Substitutions in a nanobody against a bacterial DUF1902 domain-containing protein

The target is a bacterial DUF1902 domain-containing protein: MSVIFEATIKVDNTNSWFIELKDTVDGRVELCEDLDVFEVKMLELSQDYGGNVDEVKWLKDDNVSPIIIDEIRIKMAQTKAKIEEERGESLTPKDSL

The starting nanobody, numbered sequentially rather than by an antibody scheme: EVQVVESGGGLVQPGGSLRLSCAASGFPSSSGPLTIGWYRQAPGNQHERVAIIASSGRIKYPDSVKGRFTISRDNAKNTGYLQMNSLKSEDTAVYYCATLAKLAIEVVYLYWGQGTQVTVSS

Backbone model:
């Protein structure tokens, strides 16, 4: 049996994005308002499978604009840069000079 | 191969302290900093989250351990820690470390350790 989670990018009535995280094995659904919540819910759903998740399929609703996708990409990069600072090393050499 | 290994469990008297470690290795070099969570399960109970530090560095605790437990992370070593103070008999459980790495918007890896036993008994 393959353990597949679906992460669907959606927008609400205020044009704010969120992620609908679905466990396709048992039908559990979690709504994630930001990437911190997404990380938590991913770990907690995977618990039933010992953390063995074979695939995370990324989807988006038809009304999600490329601007929203770019925003999510930017937030991932900002989170990465903040954690690089906490580790005391740079993932980009230019930032260290 | 990615490995997540807990250590530091044991037998301790009520009021005592333990420090758990979660060593993560084998993640791709391009992976970002780890999300690290500590969960526990006592016999007959569901898993309970006792601490989490998100990739952003945001930390959360449930009320049952707040003020007694402290999560920390050493990103250079990909190692998480759980300092447990003022331990009570109801803290007796198997403690699991769970990790998540994001490499890109669409690439996510997650791994759970095998667990370490903590027993609080007089």
């Amino acid at each position: 049996m393959s353990v597949i989670f679906e992460a669907t990018i959606k927008v609400d009535n205020t044009n704010s994005w969120f992620i609908e995280l679905k466990d396709t094995v048992d039908g559990r659904v979690e709504l994630c308002e930001d990437l911190d919540v997404f990380e938590v819910k991913m770990l907690e759903l995977s618990q039933d499978y010992g953390g063995n998740v074979d695939e995370v399929k990324w989807l988006k609703d038809d009304n999600v604009s490329p601007i929203i996708i770019d925003e999510i990409r930017i937030k991932m990069a900002q989170t990465k840069a903040k954690i690089e600072e906490e580790r005391g090393e740079s993932l980009t050499p230019k930032d260290s000079l | 191969e990615v490995q997540v290994v807990e250590s530091g469990g044991g037998l301790v008297q009520p009021g005592g302290s333990l420090r758990l470690s979660c060593a993560a290795s084998g993640f791709p070099s391009s992976s970002g900093p780890l999300t690290i969570g500590w969960y526990r399960q006592a016999p007959g109970n569901q898993h309970e989250r006792v601490a989490i530090i998100a990739s952003s560095g945001r930390i959360k605790y449930p009320d049952s351990v707040k003020g007694r437990f402290t999560i920390s992370r050493d990103n250079a070593k990909n190692t998480g820690y759980l300092q447990m103070n003022s331990l009570k008999s109801e803290d007796t459980a198997v403690y699991y470390c769970a990790t998540l790495a994001k490499l890109a918007i669409e690439v996510v890896y997650l791994y759970w350790g095998q667990g370490t036993q903590v027993t609080v008994s007089s």

Every structure and outcome here is a computed prediction, with no measurement behind it.

The R58K design, set against the starting nanobody, is predicted to be an equivalent binder. R58, in the binder's CDR2, only grazes target D36, and lysine does the same. The substitution keeps a long, positively charged side chain near an acid, so there is little reason to expect a difference. The starting design remains the running best.

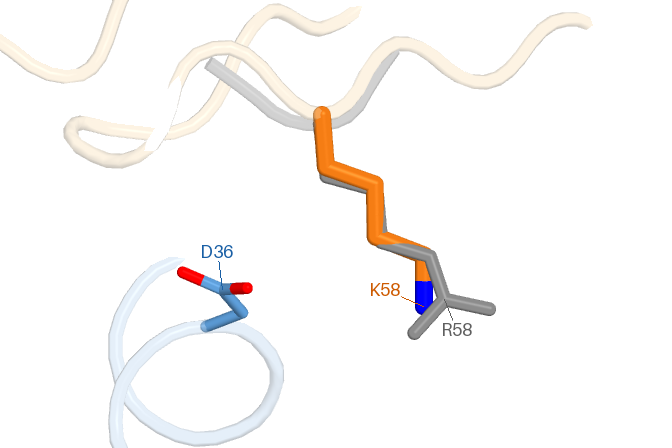
R58K beside target D36, with the old side chain in gray, the new one in orange and the target residue in blue. Each close-up shows one of several predicted models, with close polar atoms joined by dashes; the text counts only contacts that most of the models share.

For G32A, in CDR1, the predicted call is no real effect on binding. The glycine has marginal contact with target K80, while the alanine rests its methyl group against target I83. Elsewhere, binder E106 loses its packing against target W58. A small gain and a small loss may be cancelling out, and the glycine stays.

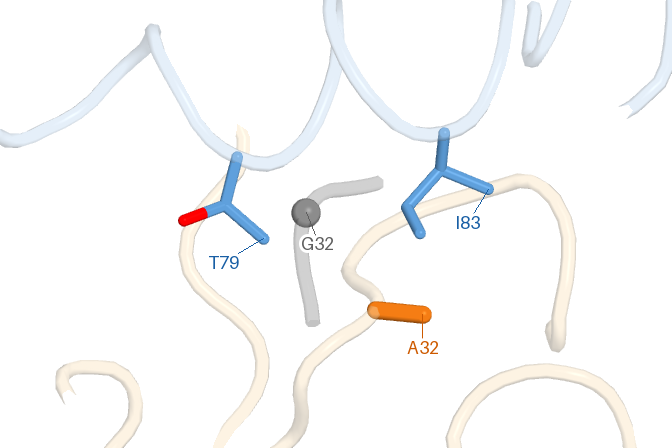
G32A with target T79 and I83, the old binder laid onto the new pose.

With A104Q, the binder's modelled hold on the target is neither tighter nor looser. This CDR3 position just brushes target M76 as either alanine or glutamine. The longer side chain offers an amide that could form hydrogen bonds, but it finds no new partner, and the substitution is not kept.

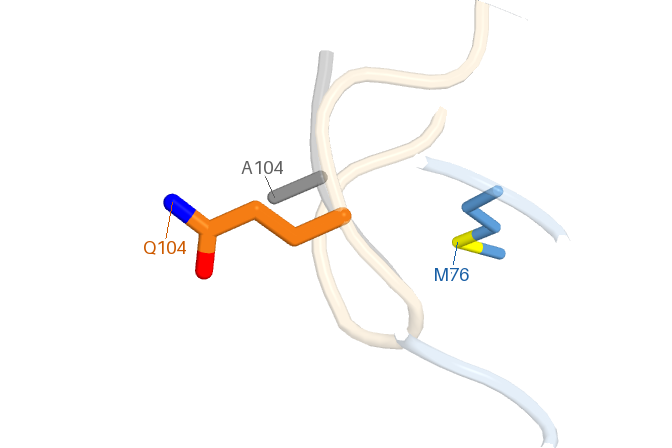
A104Q next to target M76.

Against the running best, the E106F design wins on predicted affinity. In CDR3, E106 lies against target W58. The phenylalanine keeps that contact, adds target I9, I72 and M76, and makes a backbone hydrogen bond to W58. Nearby, binder I105 picks up target A77 and binder V108 picks up target V56, although binder K102 stops packing against target E39 and M76.

The target's I9 and W58 come from strands and its I72 and M76 from a helix, and together they make a nonpolar patch. A carboxylate is costly to strip of water in such a place, whereas an aromatic ring can cover it, which probably explains the gain. E106F is carried forward.

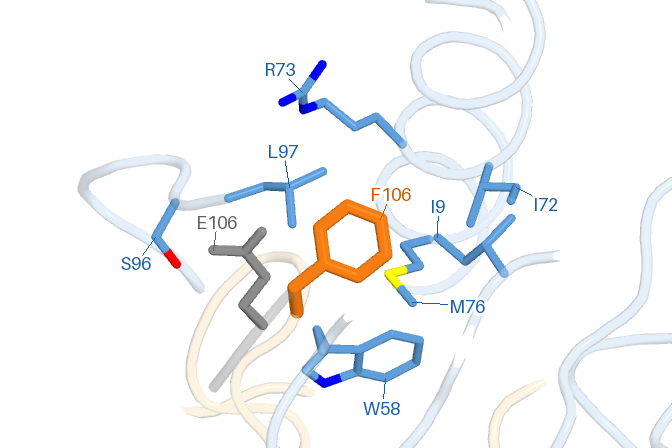
E106F among target residues including I9, W58, I72, R73 and M76.

A98T is expected to give a poorer binder than the running best. A98, at the base of CDR3, sits against target L43, and the threonine hardly reaches that residue despite being larger. Binder R58 gains a salt bridge to target D36, while binder N75 loses a hydrogen bond to target E86. A plausible reading is that a branched, partly polar side chain fits the leucine less neatly than a lone methyl group does. Alanine is retained.

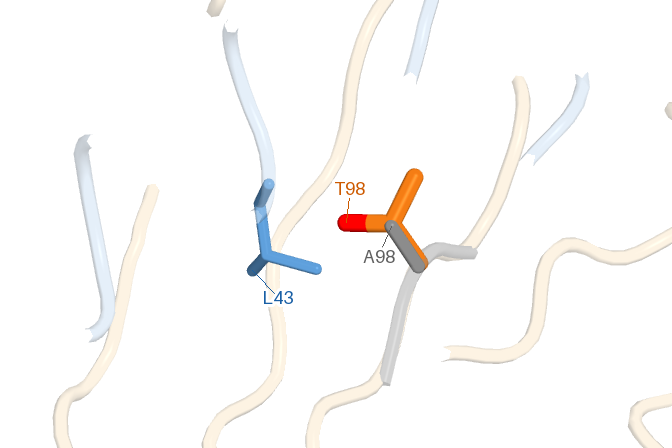
A98T beside target L43.

For the A54F design, computed affinity rises relative to the running best. The CDR2 alanine contacts only target D36, whereas the phenylalanine spreads across D36, E39 and V40, about one turn of a target helix. Around it, binder Y39 gains a hydrogen bond to target E44, binder R49 packs against target V40, and binder R58 forms a salt bridge with target D36. The contact between binder V108 and target V56 is lost.

The benefit may come from covering more of the helix, from the neighbouring residues settling against it, or from both. The running best now carries E106F and A54F.

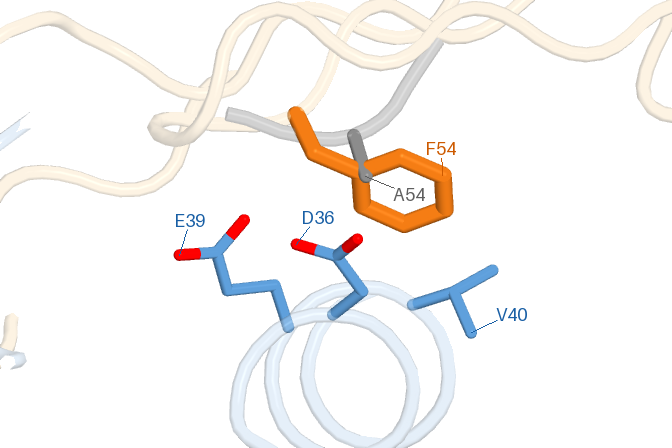
A54F with target D36, E39 and V40.

The T99D design, compared with the running best, is predicted to be a far weaker binder. T99 in CDR3 makes only glancing contact with target L43, and the aspartate variant cannot be placed reliably on the target, so the contacts do not explain a loss this large. The position lies between binder A98 and L100, and a charge there might disturb the base of the loop that presents them. Threonine stays.

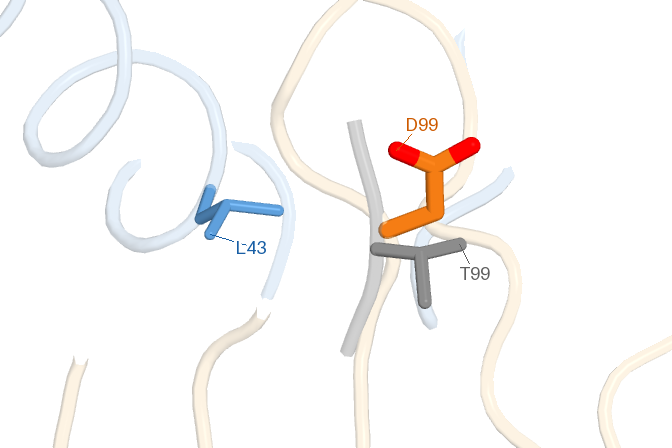
T99D near target L43, the variant laid onto the earlier design's pose.

For I52R, the prediction is sharply reduced binding. I52 in CDR2 makes a hydrophobic contact with target V40. With arginine there is no dependable model of the complex, and so no new contacts to read. The nearby target acids might make a positive charge look attractive, but this position faces a valine, and a long charged side chain probably cannot fit where the isoleucine does. The substitution is dropped.

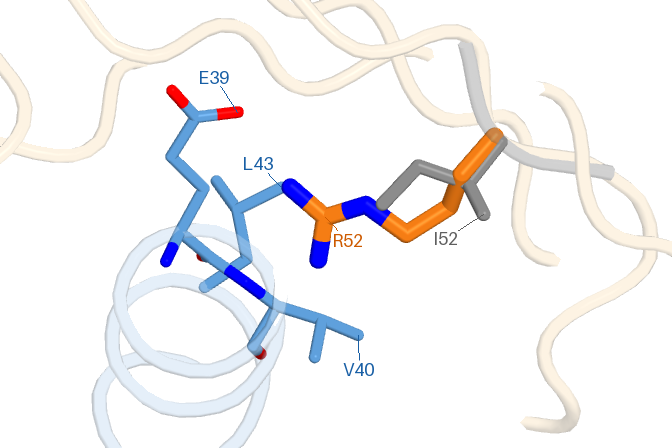
I52R with target E39, V40 and L43, the variant laid onto the earlier design's pose.

With L103N, the binder's predicted hold on the target is much tighter. L103 in CDR3 has no consistent target contact, and the asparagine only skims target M76 and A77, but the binder shifts its pose. Binder K102 gains packing against target L35, binder V108 against target F38, and binder L110 against target S46. In exchange, binder I105, L110 and W112 lose contacts with target R73, V53 and G50, respectively.

The asparagine's own contacts seem too light to account for the gain. More likely, replacing an unused hydrophobic side chain with a small polar one lets CDR3 adopt a shape that seats its other residues better. L103N joins E106F and A54F in the running best.

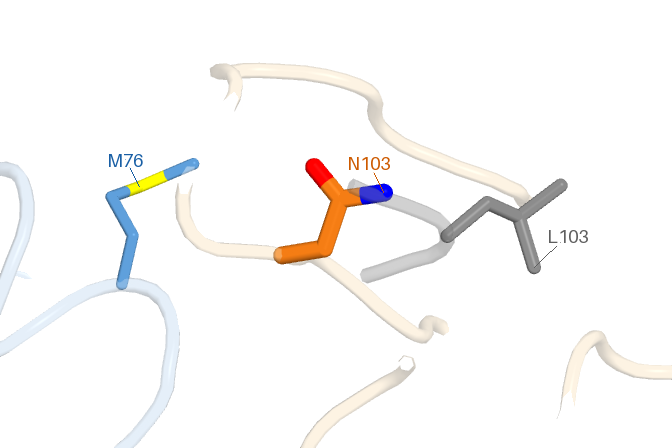
L103N beside target M76, the old binder laid onto the new pose.

S55H is expected to be on par with the running best. S55 in CDR2 makes two kinds of hydrogen bond to target E39, one involving backbone and one through the side chain. Histidine keeps the backbone bond, gives up the other and leans on target A77, while binder S56 loses its hydrogen bond to target D36. The new packing may offset the lost polar contacts. Serine is kept.

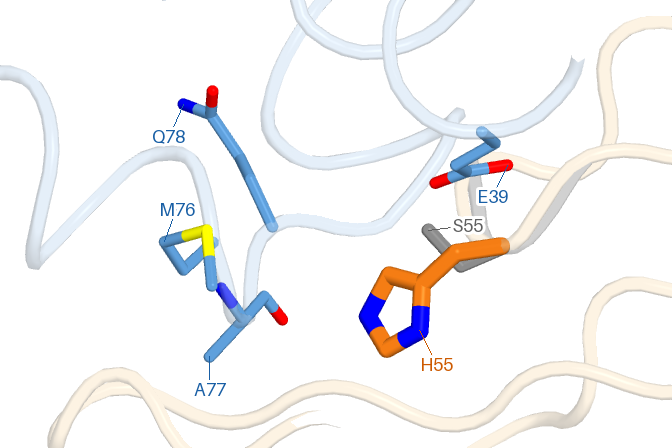
S55H with target E39, M76, A77 and Q78, the old binder laid onto the new pose.

For the T35K design, predicted affinity falls steeply relative to the running best. T35 in CDR1 both packs against target E39 and hydrogen bonds to it, and the lysine variant yields no trustworthy binding pose. Lysine opposite glutamate looks like a salt bridge on paper, but the short threonine already spans the gap. A much longer side chain probably has nowhere to go, whatever its charge. T35 remains.

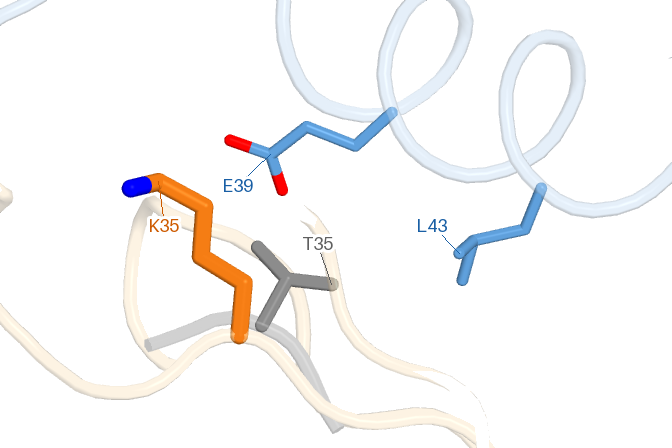
T35K with target E39 and L43, the variant laid onto the earlier design's pose.

For S30D, the computed call is that binding is essentially unchanged. Neither serine nor aspartate at this CDR1 position keeps up any contact with the target. The added negative charge presumably stays in solvent, where it neither helps nor hurts, and the running best is unchanged.

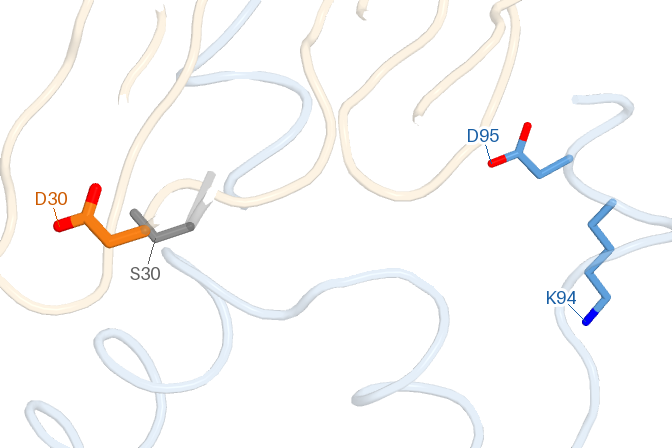
S30D shown with target K94 and D95.

F54T leaves the binder's modelled grip about where it was. The phenylalanine covers target D36, E39 and V40, while the threonine packs against D36 alone and adds a hydrogen bond to it. Binder R49 also loses its contact with target V40. So this CDR2 position does not appear to need an aromatic ring: broad packing and a local hydrogen bond seem to be comparable ways of doing more than alanine does. F54 stays in the running best.

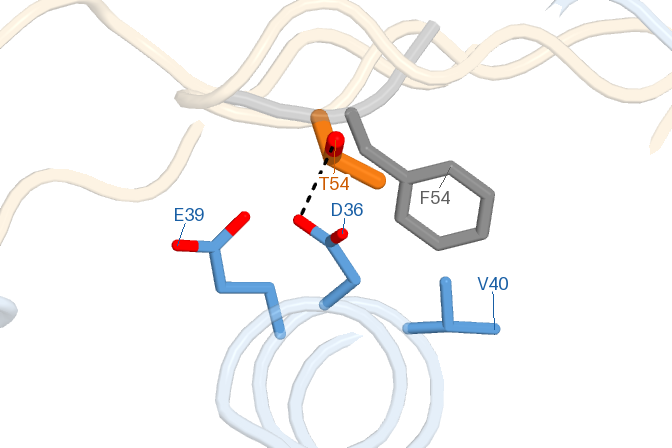
F54T with target D36, E39 and V40.

Against the running best, the N103D design ties on predicted affinity. The asparagine lightly touches target M76 and A77, and the aspartate only M76. The two side chains have nearly the same shape but differ in charge, so the tie fits the idea that this CDR3 position benefits from a small polar residue more than from any particular contact. Asparagine is retained.

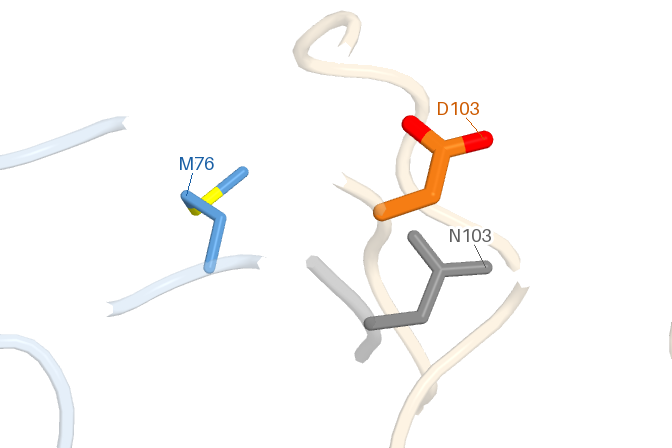
N103D next to target M76.

S56R is predicted to bind about as well as the running best. In CDR2, the serine's hydrogen bond to target D36 gives way to packing and a salt bridge with the same residue, and binder P33 gains contact with target K80. Binder R58 already pairs with D36 in the running best, so a second arginine may add too little to pay for ordering and desolvating it. The substitution is not carried forward.

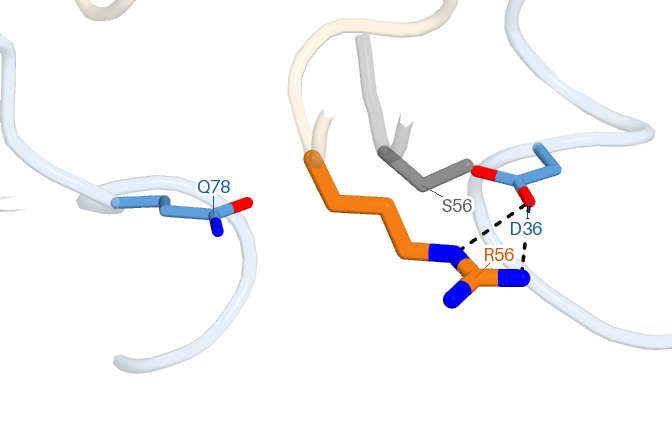
S56R with target D36 and Q78.

The T35W design, set against the running best, is a far weaker binder in the prediction. Threonine at this CDR1 position supplies close packing and a hydrogen bond to target E39, whereas with tryptophan no convincing complex emerges. Lysine and tryptophan have very different chemistry but are both much larger than threonine, which suggests a lack of room, perhaps compounded by loss of the hydroxyl. Threonine is kept.

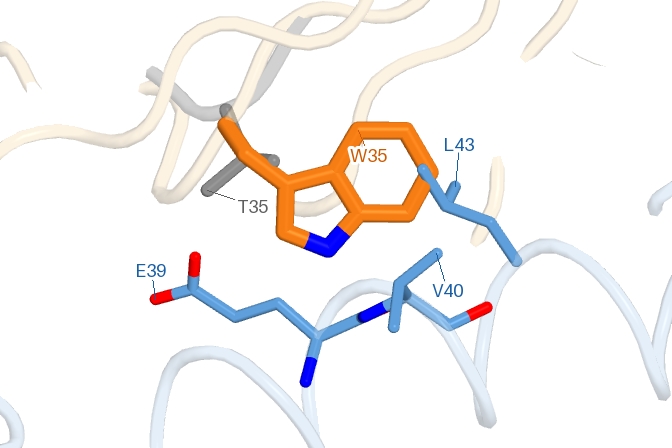
T35W with target E39, V40 and L43, the variant laid onto the earlier design's pose.

The best design overall carries A54F, L103N and E106F. It is predicted to bind far better than the starting nanobody, and its interface is modelled with confidence.

Its sequence: EVQVVESGGGLVQPGGSLRLSCAASGFPSSSGPLTIGWYRQAPGNQHERVAIIFSSGRIKYPDSVKGRFTISRDNAKNTGYLQMNSLKSEDTAVYYCATLAKNAIFVVYLYWGQGTQVTVSS

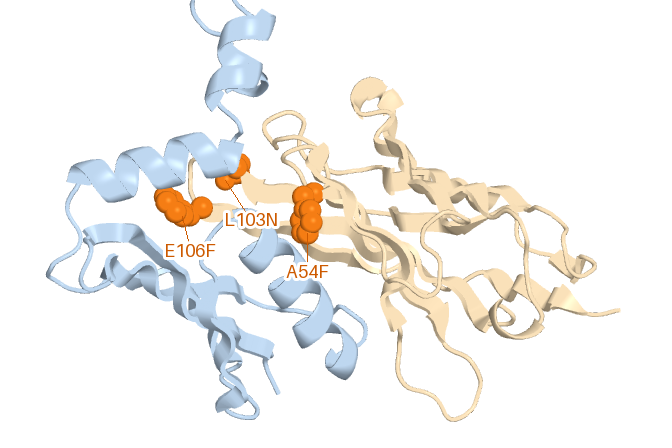
The whole final complex, with the target in pale blue, the binder in pale orange and the side chains that differ from the start as orange spheres.

The predictions favor a binder that covers two areas of this target. One is the nonpolar patch around target W58, I69, I72 and M76, where an aromatic ring at binder position 106 does better than an acid. In the same CDR3 loop, position 103 prefers asparagine or aspartate to leucine, apparently through its effect on the pose.

The other is the target helix running from L35 to Q47, which mixes acidic and hydrophobic side chains. Its acids are met by polar partners: target D36 by binder S56 and R58, target E39 by binder T35, S55 and K102, and target E44 by the binder's framework residues Y39 and R49. Its nonpolar F38, V40, M42 and L43 are covered by binder I52, A98, L100, V108 and L110, with binder W112 at the end of the helix, though several of these positions are untested. Along this helix the predictions favor a compact threonine at binder position 35, a hydrophobic isoleucine at 52, a small alanine at 98, and either phenylalanine or threonine at 54.

The substitutions to avoid, on these predictions, are large side chains at binder position 35, arginine at 52, aspartate at 99 and, less severely, threonine at 98. Those tried at 30, 32, 55, 56, 58 and 104 are tolerated but gain nothing. Although the target helix is acidic, no added positive charge improves predicted binding, so fit to the local surface appears to matter more than opposite charge alone.